Antibody Fv variants against a Bacteroidales DUF3791 domain-containing protein

The target sequence, from the DUF3791 domain-containing protein: MNGNPLINETLLQMKYARVISLLAQRLGISDENAMAVFYNSKTYCNLNDLRNGLQNMSDAFLVDEIIQESSAPDARHRE

The starting antibody Fv: VH: EVTLKESGPALVKPTQTLTLTCTFSGFSLSDKGVLLGWIRQPPGKALEWLANIWITDIKVYNPSLKNRLTISKDTSKNQVVLTMTNMDPVDTATYYCARLFQLTLDVWGQGTMVTVSS VL: DIQMTQSPSSLSASVGDRVTITCLASEDISGKLAWYQQKPGKAPKLLIYAADNLQSGVPSRFSGSGSGTDYTLTISSLQPEDFATYYCQQGYIMPLTFGGGTKVEIK

The two are predicted to dock like this:
Amino acid sequence: MNGNPLINETLLQMKYARVISLLAQRLGISDENAMAVFYNSKTYCNLNDLRNGLQNMSDAFLVDEIIQESSAPDARHRE
Amino acid sequence: EVTLKESGPALVKPTQTLTLTCTFSGFSLSDKGVLLGWIRQPPGKALEWLANIWITDIKVYNPSLKNRLTISKDTSKNQVVLTMTNMDPVDTATYYCARLFQLTLDVWGQGTMVTVSS
Amino acid sequence: DIQMTQSPSSLSASVGDRVTITCLASEDISGKLAWYQQKPGKAPKLLIYAADNLQSGVPSRFSGSGSGTDYTLTISSLQPEDFATYYCQQGYIMPLTFGGGTKVEIK
């Protein structure tokens, strides 16, 4: 994290934009729908709490987390 | 028990509109990460994904067919409907509905064969 | 769109043989690869998801491996019920795309 709060907020918003764009690509949905999926995800809640350090994970990792967190019951117990 | 069953006409004339219904049970489109989609397979050929739909009514279509496809749902009846316009003999295929989980097709219906001919 | 190239298109094998089927993606799909088995007149059945995870109820003689663009399905000791057509499918970037299939026939 940069020490300047204004730069940190700008970098975070740029990261959100990249994650939303990749999420839209992965799911084949519009940017508007991907934005809704992102901001309603538990991953966003954790990402926005900078104490978790998730902002340091790759965009691809965060998109995978968003797609996976919408999961049905544990995959090890699927029929 | 999760089940999916396709229903619709077995024979369609060229230029007509095909309407297929998938009736499912044993799960809800409100289950997280769960989508319902349509796949087709021409006789002796590979599988082709057509469309999927979310509980939030987000709809995703195969770009090569986007102007011909409409997907909708009736959650009160546990049904998803696919409509495909301007049918042509090349559209002759078995049509499947399937449950998507994390973009993998984990449960399939038995399929319904649709023949397009004069 | 991500093209999936499957090889071989067909093979003949005997019960007890080790069988290997390859799937190549036109770009990196980050392990988001599934394998399906289809018997004549039947719907496909999921065998492997996320490259190497065995679906519940699938025999342990089936295994998946690979990363990036190169993926493999292996049947360690072919059984009579394994004569079928096998398809790979990428679930990384929409639209979902399938390989052309590999028909495994009795020798």

The site includes target Q25, R26 and L27 at the end of a helix, G28 and I29 in the loop that follows, and helical residues such as N33, V37, D64 and Q68. In the starting design, heavy-chain W54 lies against target L27 and V37, and heavy-chain L103 also meets L27. Heavy-chain I58 covers target I29 and N33, heavy-chain V60 rests on target G28, and heavy-chain Q102 on target Q68. Light-chain Y92 and M94 hydrogen-bond through their backbones to target R26. Light-chain K32 forms a salt bridge with target D64 but also sits near the like charge of R26.

All structures and outcomes here come from computation, not measurement. Numbering is sequential along each chain and follows no antibody scheme. Each round makes two substitutions in the template, the best design so far, and they carry forward only if the variant ranks above it.

In round 1, the binder is altered by heavy-chain I58→F and light-chain Y49→R, and its predicted grip on the target loosens. Heavy-chain I58, in CDR-H2, fits against target I29 and N33, while light-chain Y49, in the framework, has no stable contact. The variant cannot be placed reliably on the target. A phenyl ring may be too bulky for the isoleucine's spot, but the added charge could also be responsible.

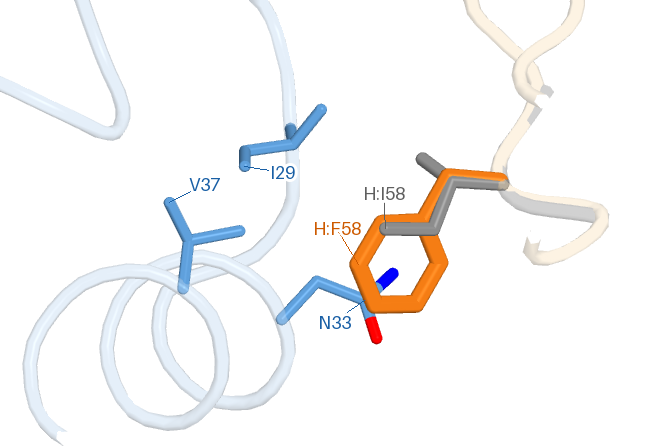
Heavy-chain I58→F is laid onto the template's pose, with the old side chain gray, the new one orange, and target I29, N33 and V37 blue. These views use one predicted model apiece and draw its polar contacts as dashes; the discussion ignores those that don't recur across predictions.

In round 2, heavy-chain L103→Y with light-chain Y92→H likely disfavors complex formation, and strongly. In the template, the CDR-H3 leucine makes a hydrophobic contact with target L27, and the CDR-L3 tyrosine lies along target R26. No dependable binding mode emerges for the variant. Crowding at L27 and a smaller ring against R26 are both plausible costs.

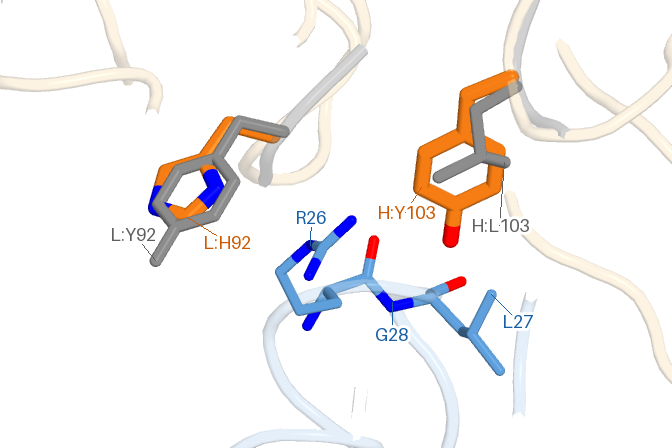
Heavy-chain L103→Y and light-chain Y92→H are overlaid on the template's pose beside target R26, L27 and G28.

After round 3's heavy-chain I58→H and light-chain I93→Y, predicted binding is reduced. Light-chain I93, in CDR-L3, only grazes target Q25 and R26, so the heavy-chain isoleucine has more contact to lose. A polar imidazole may be a poor partner for target I29, though the variant's position is too uncertain to confirm this.

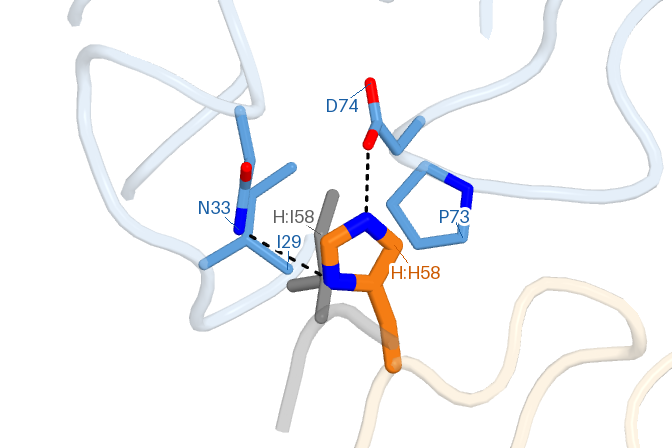
Heavy-chain I58→H is shown with target I29, N33, P73 and D74.

Due to light-chain S56→Q and M94→L in round 4, the modelled interaction is undermined. Light-chain S56, in CDR-L2, makes no lasting contact, whereas light-chain M94 bonds backbone to backbone with target R26 and lies across target L27 and G28. The new contacts are unresolved. Branched leucine may follow this surface less easily than flexible methionine.

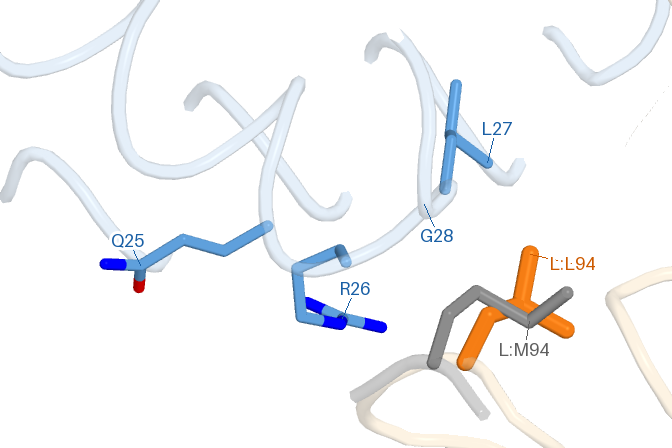
Light-chain M94→L is shown with target Q25, R26, L27 and G28.

In round 5, what heavy-chain Q102→Y and light-chain M94→L do to predicted binding is weaken it greatly. The CDR-H3 glutamine that rests on target Q68 gives way to a large ring, and the complex has no trustworthy arrangement. The drop exceeds that of round 4, which shares the leucine, hinting that the tyrosine adds a cost of its own.

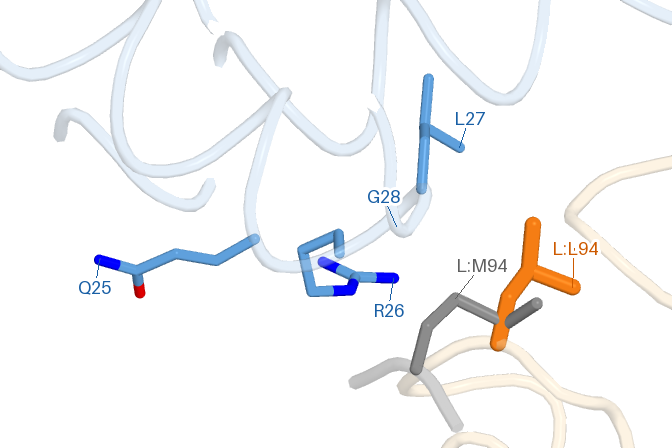
Light-chain M94→L appears beside target Q25, R26, L27 and G28.

Round 6 assesses the heavy-chain G33→N and F101→Y variant, whose computed binding is stronger than the template's. The CDR-H1 glycine only brushes target S70 and S71, but the asparagine hydrogen-bonds to the backbone of target E69 and sits against S70. In CDR-H3, the phenylalanine has no consistent contact, while the tyrosine lies on target S71 and A72. The Fv shifts, and light-chain I93 settles against target Q25. Both substitutions add polar groups near a helix end, where backbone groups often lack partners, so either could contribute. This variant becomes the template.

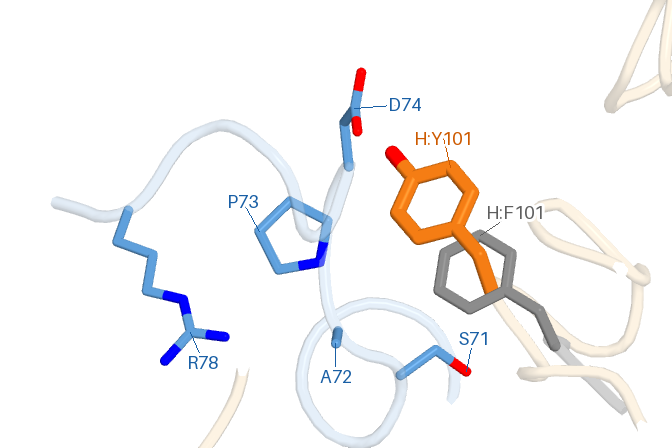
Heavy-chain F101→Y is shown with target S71, A72, P73, D74 and R78.

In round 7, the binder is altered by heavy-chain L35→H and W54→T, and its modelled grip loosens sharply. Heavy-chain L35, in CDR-H1, just reaches target S70, while the CDR-H2 tryptophan spans target L27 and V37. The variant finds no convincing placement. Threonine is probably too small to cover that hydrophobic patch, although the histidine may hurt as well.

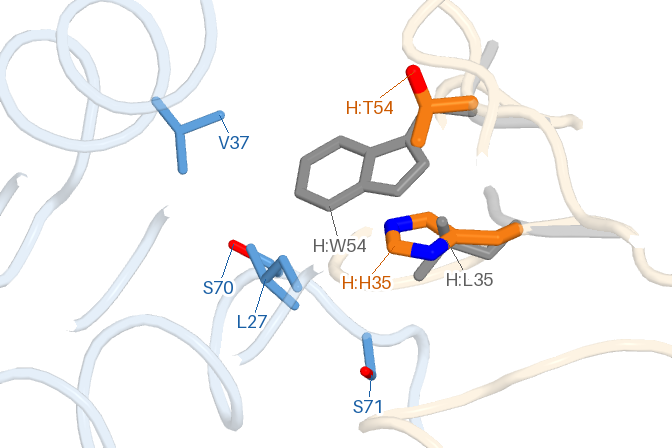
Heavy-chain L35→H and W54→T are overlaid on the template's pose near target L27, V37, S70 and S71.

In round 8, heavy-chain L35→A with light-chain I93→L likely disfavors complex formation by a wide margin. The old contacts, with target S70 and Q25 respectively, are modest and the new ones uncertain, so they do not explain so large a loss. Alanine might leave a gap beneath the antibody's own loops.

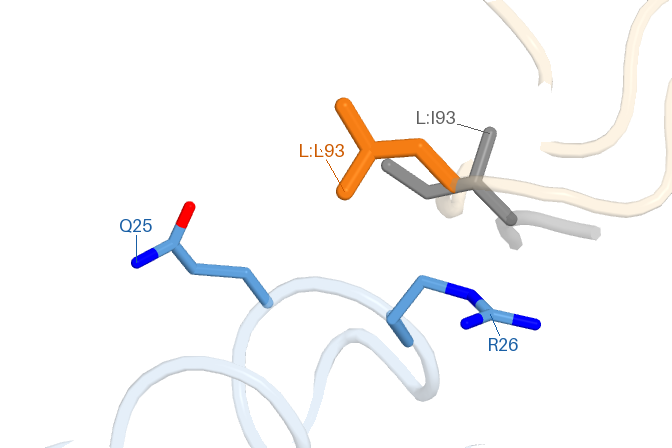
Light-chain I93→L is shown with target Q25 and R26.

After round 9's light-chain Y92→T and M94→Y, expected binding is greatly reduced. Both CDR-L3 residues that hydrogen-bond to target R26 change at once, and no reliable complex results. Those bonds use the antibody's backbone, but the side chains plausibly keep it aligned. Removing a ring beside R26 while adding one at target L27 and G28 could upset that fit.

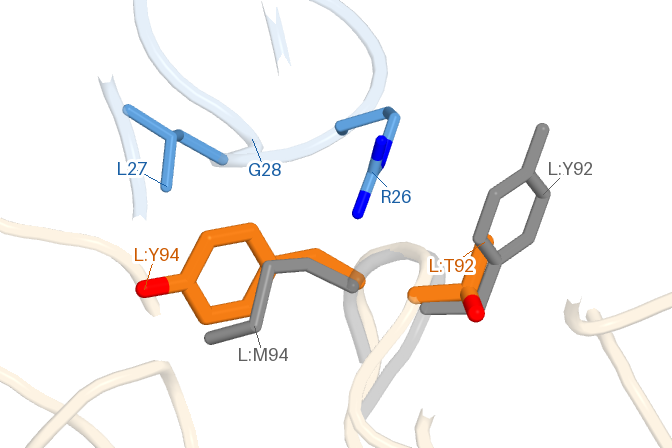
Light-chain Y92→T and M94→Y are laid onto the template's pose beside target R26, L27 and G28.

With heavy-chain Y101→R and light-chain I93→Y in round 10, the predicted interaction is about as strong as before. The arginine keeps contact with target S71 and adds a hydrogen bond to it, but gives up target A72. The new light-chain tyrosine reaches target R26 as well as Q25. As the Fv moves, heavy-chain Q102 bonds to the backbone of target S70, and heavy-chain D106 and light-chain L46 meet target P73. These extra contacts bring no clear gain, and the template stays.

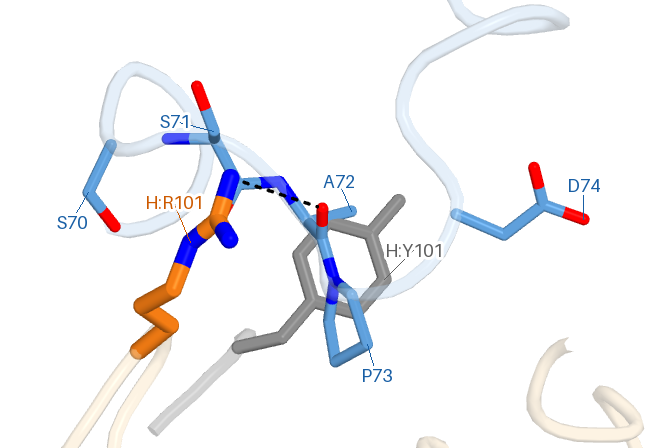
Heavy-chain Y101→R is shown with target S70, S71, A72, P73 and D74.

In round 11, what heavy-chain N33→I and Q102→S do to computed binding is strengthen it. The isoleucine trades the hydrogen bond to target E69 and the contact with target S70 for nonpolar contact with target A72. The serine drops the glutamine's contact with target Q68 but keeps the hydrogen bond from its own backbone to target S71. The contacts alone do not account for the gain. The Fv repositions, and a shorter side chain may let CDR-H3 sit more comfortably. Both substitutions enter the template.

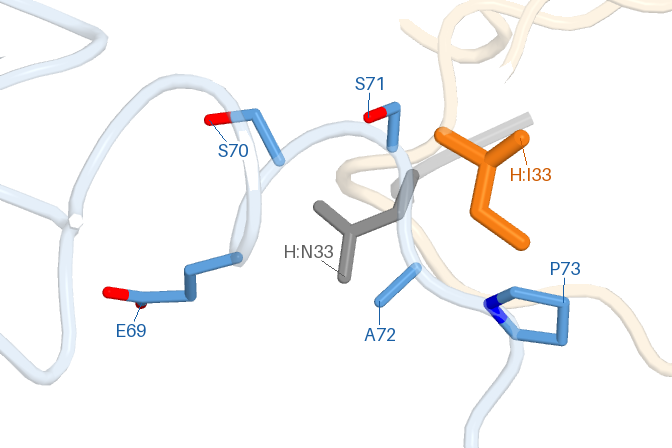
Heavy-chain N33→I is shown with target E69, S70, S71, A72 and P73.

Round 12 assesses the heavy-chain W54→L and Y101→L variant, whose predicted binding is far weaker than the template's. The tryptophan covers target L27, V37 and S70, whereas its replacement holds no stable contact. The tyrosine lies along target S71, A72 and P73, whereas its replacement only skims target S70, S71, P73 and R76 in a shifted complex. Leucine is hydrophobic but seems to lack the reach and broad face of these rings.

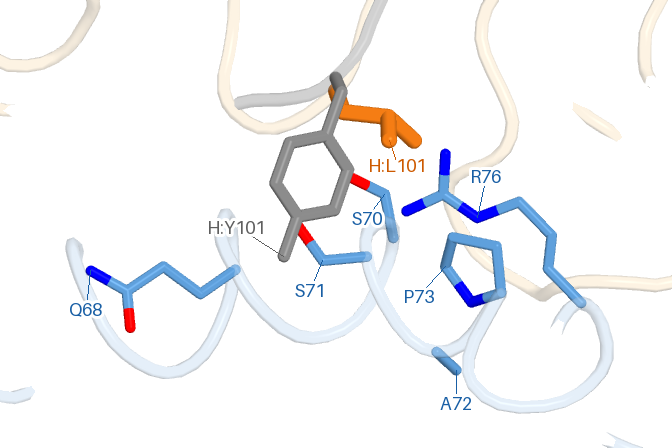
Heavy-chain Y101→L is shown with target Q68, S70, S71, A72, P73 and R76.

In round 13, the binder is altered by heavy-chain I58→N and R99→V, and its predicted grip becomes much looser. The asparagine hydrogen-bonds to target N33 in place of packing against target I29 and N33. The CDR-H3 arginine has no regular target partner, and the valine scarcely reaches target A72. The Fv shifts so that heavy-chain Y101 meets target R76 and heavy-chain D106 forms a salt bridge with it, while heavy-chain W54 loses target V37 and Y101 loses A72. The new polar bonds apparently fail to repay the lost packing, and the arginine may also have supported its loop.

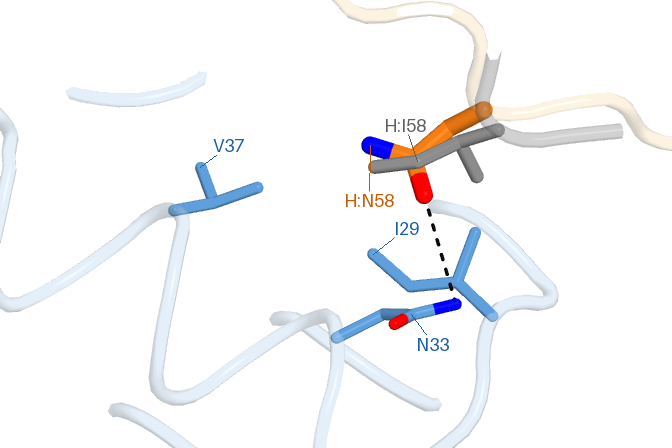
Heavy-chain I58→N is shown with target I29, N33 and V37.

In round 14, light-chain I93→H with M94→I likely disfavors complex formation severely. Light-chain I93 by now touches both target Q25 and R26, and the histidine keeps only R26. The new isoleucine retains the methionine's backbone bond to R26 and its contacts with target L27 and G28. The Fv moves, but the small change in contacts leaves the size of the loss unexplained.

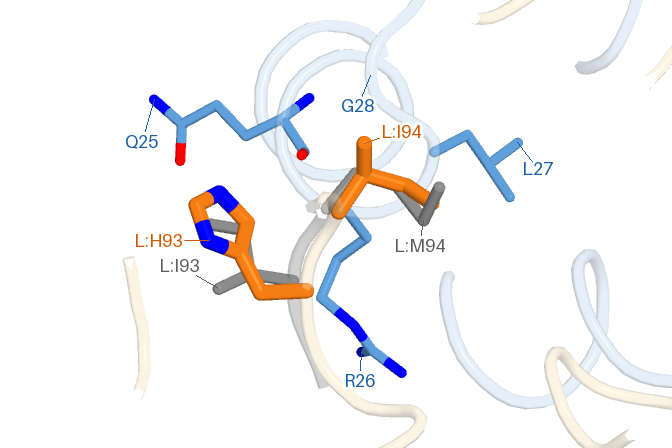
Light-chain I93→H and M94→I are shown with target Q25, R26, L27 and G28.

After round 15's heavy-chain L100→F and L103→I, modelled binding is reduced. At position 100, a faint contact with target S71 disappears. At 103, the isoleucine leaves target L27 and only brushes target I67. Heavy-chain W54 also loses target S70 as the complex adjusts. Branching closer to the backbone may keep isoleucine from reaching L27, though the phenylalanine could equally displace the loop.

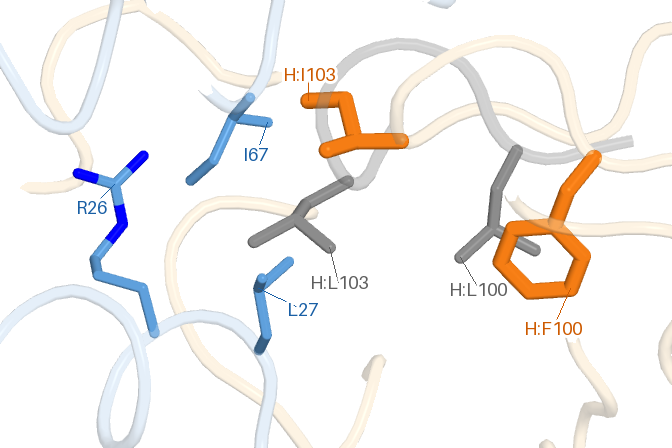
Heavy-chain L100→F and L103→I are shown with target R26, L27 and I67.

Due to light-chain Y92→E and M94→Y in round 16, the predicted interaction is badly undermined. Glutamate might seem a natural partner for target R26, yet the variant has no well-defined position on the target. As in round 9, the ring against R26 is gone and a tyrosine replaces the methionine at target L27 and G28, so the two possible costs cannot be separated.

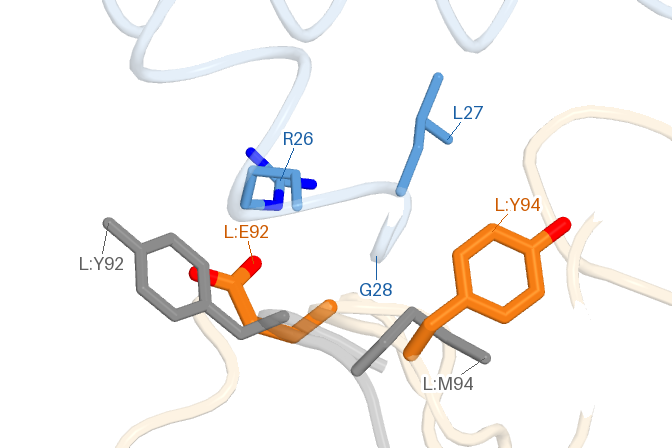
Light-chain Y92→E and M94→Y are shown with target R26, L27 and G28.

In round 17, what heavy-chain R99→N and light-chain I93→D do to expected binding is weaken it drastically. A short, charged side chain replaces the isoleucine against target Q25 and R26, and the resulting contacts cannot be assigned with confidence. Heavy-chain R99 has no steady contact to lose, but both variants that replace it fare very poorly, which would fit a structural role within the antibody.

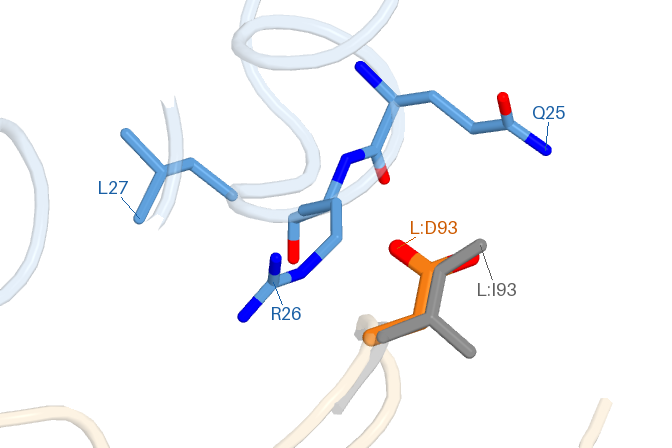
Light-chain I93→D is overlaid on the template's pose near target Q25, R26 and L27.

Round 18 assesses the heavy-chain I33→N and L35→I variant, whose computed binding is stronger than the template's. The returning asparagine gives up target A72 and regains both the hydrogen bond to the backbone of target E69 and the contact with target S70. At position 35, where the leucine no longer has a stable contact, the isoleucine lightly touches target S70 and S71. The Fv shifts, bringing heavy-chain D31 onto target P73 and heavy-chain L103 onto target I67. Since round 11 improves while removing this same asparagine, the gain may come from position 35 or from the combination. Both substitutions are kept.

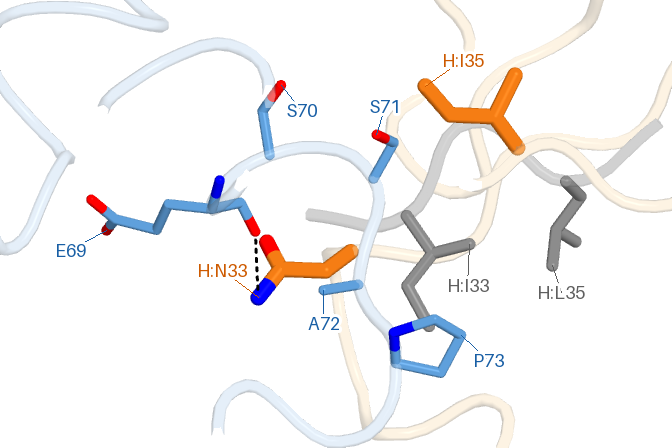
Heavy-chain I33→N and L35→I are shown with target E69, S70, S71, A72 and P73.

The round 18 variant is the best overall and is predicted to bind far better than the start, from which it differs by heavy-chain G33→N, L35→I, F101→Y and Q102→S. Its modelled interface is a confident one, and also has heavy-chain Y101 and light-chain Y49 against target R78.

The final design: VH: EVTLKESGPALVKPTQTLTLTCTFSGFSLSDKNVILGWIRQPPGKALEWLANIWITDIKVYNPSLKNRLTISKDTSKNQVVLTMTNMDPVDTATYYCARLYSLTLDVWGQGTMVTVSS VL: DIQMTQSPSSLSASVGDRVTITCLASEDISGKLAWYQQKPGKAPKLLIYAADNLQSGVPSRFSGSGSGTDYTLTISSLQPEDFATYYCQQGYIMPLTFGGGTKVEIK

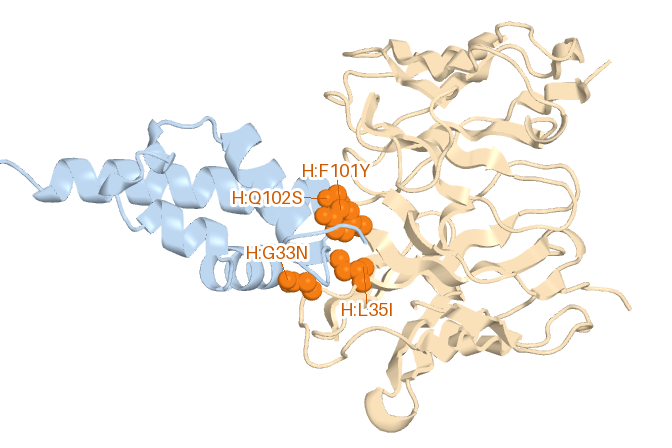
The final complex shows the target in pale blue and the binder in pale orange, with side chains that differ from the start as orange spheres.

The predictions favor a binder that covers target L27, G28, I29 and V37 with closely fitting hydrophobic side chains: a broad tryptophan at heavy-chain 54, with aliphatic I58, V60 and L103 on the same chain. Around target R26 they favor an aromatic light-chain Y92 and a flexible light-chain M94, both hydrogen-bonding through the backbone. Between them, light-chain 93 suits isoleucine and appears to tolerate tyrosine in one setting. Light-chain K32 supplies the salt bridge to target D64, though neither it nor heavy-chain V60 is varied.

The predicted gains center on target E69 through P73, where a helix gives way to a loop. The favored heavy-chain combination there is a hydrogen-bonding asparagine at 33, an aliphatic isoleucine at 35, a tyrosine at 101 and a small serine at 102. The predictions argue against shrinking heavy-chain W54, putting rings at heavy-chain 58, 102 or 103, replacing heavy-chain R99 or light-chain M94, and trading the packing around target R26 for acidic side chains. Because every substitution is made alongside another, these preferences are firmer for the combinations than for any single residue.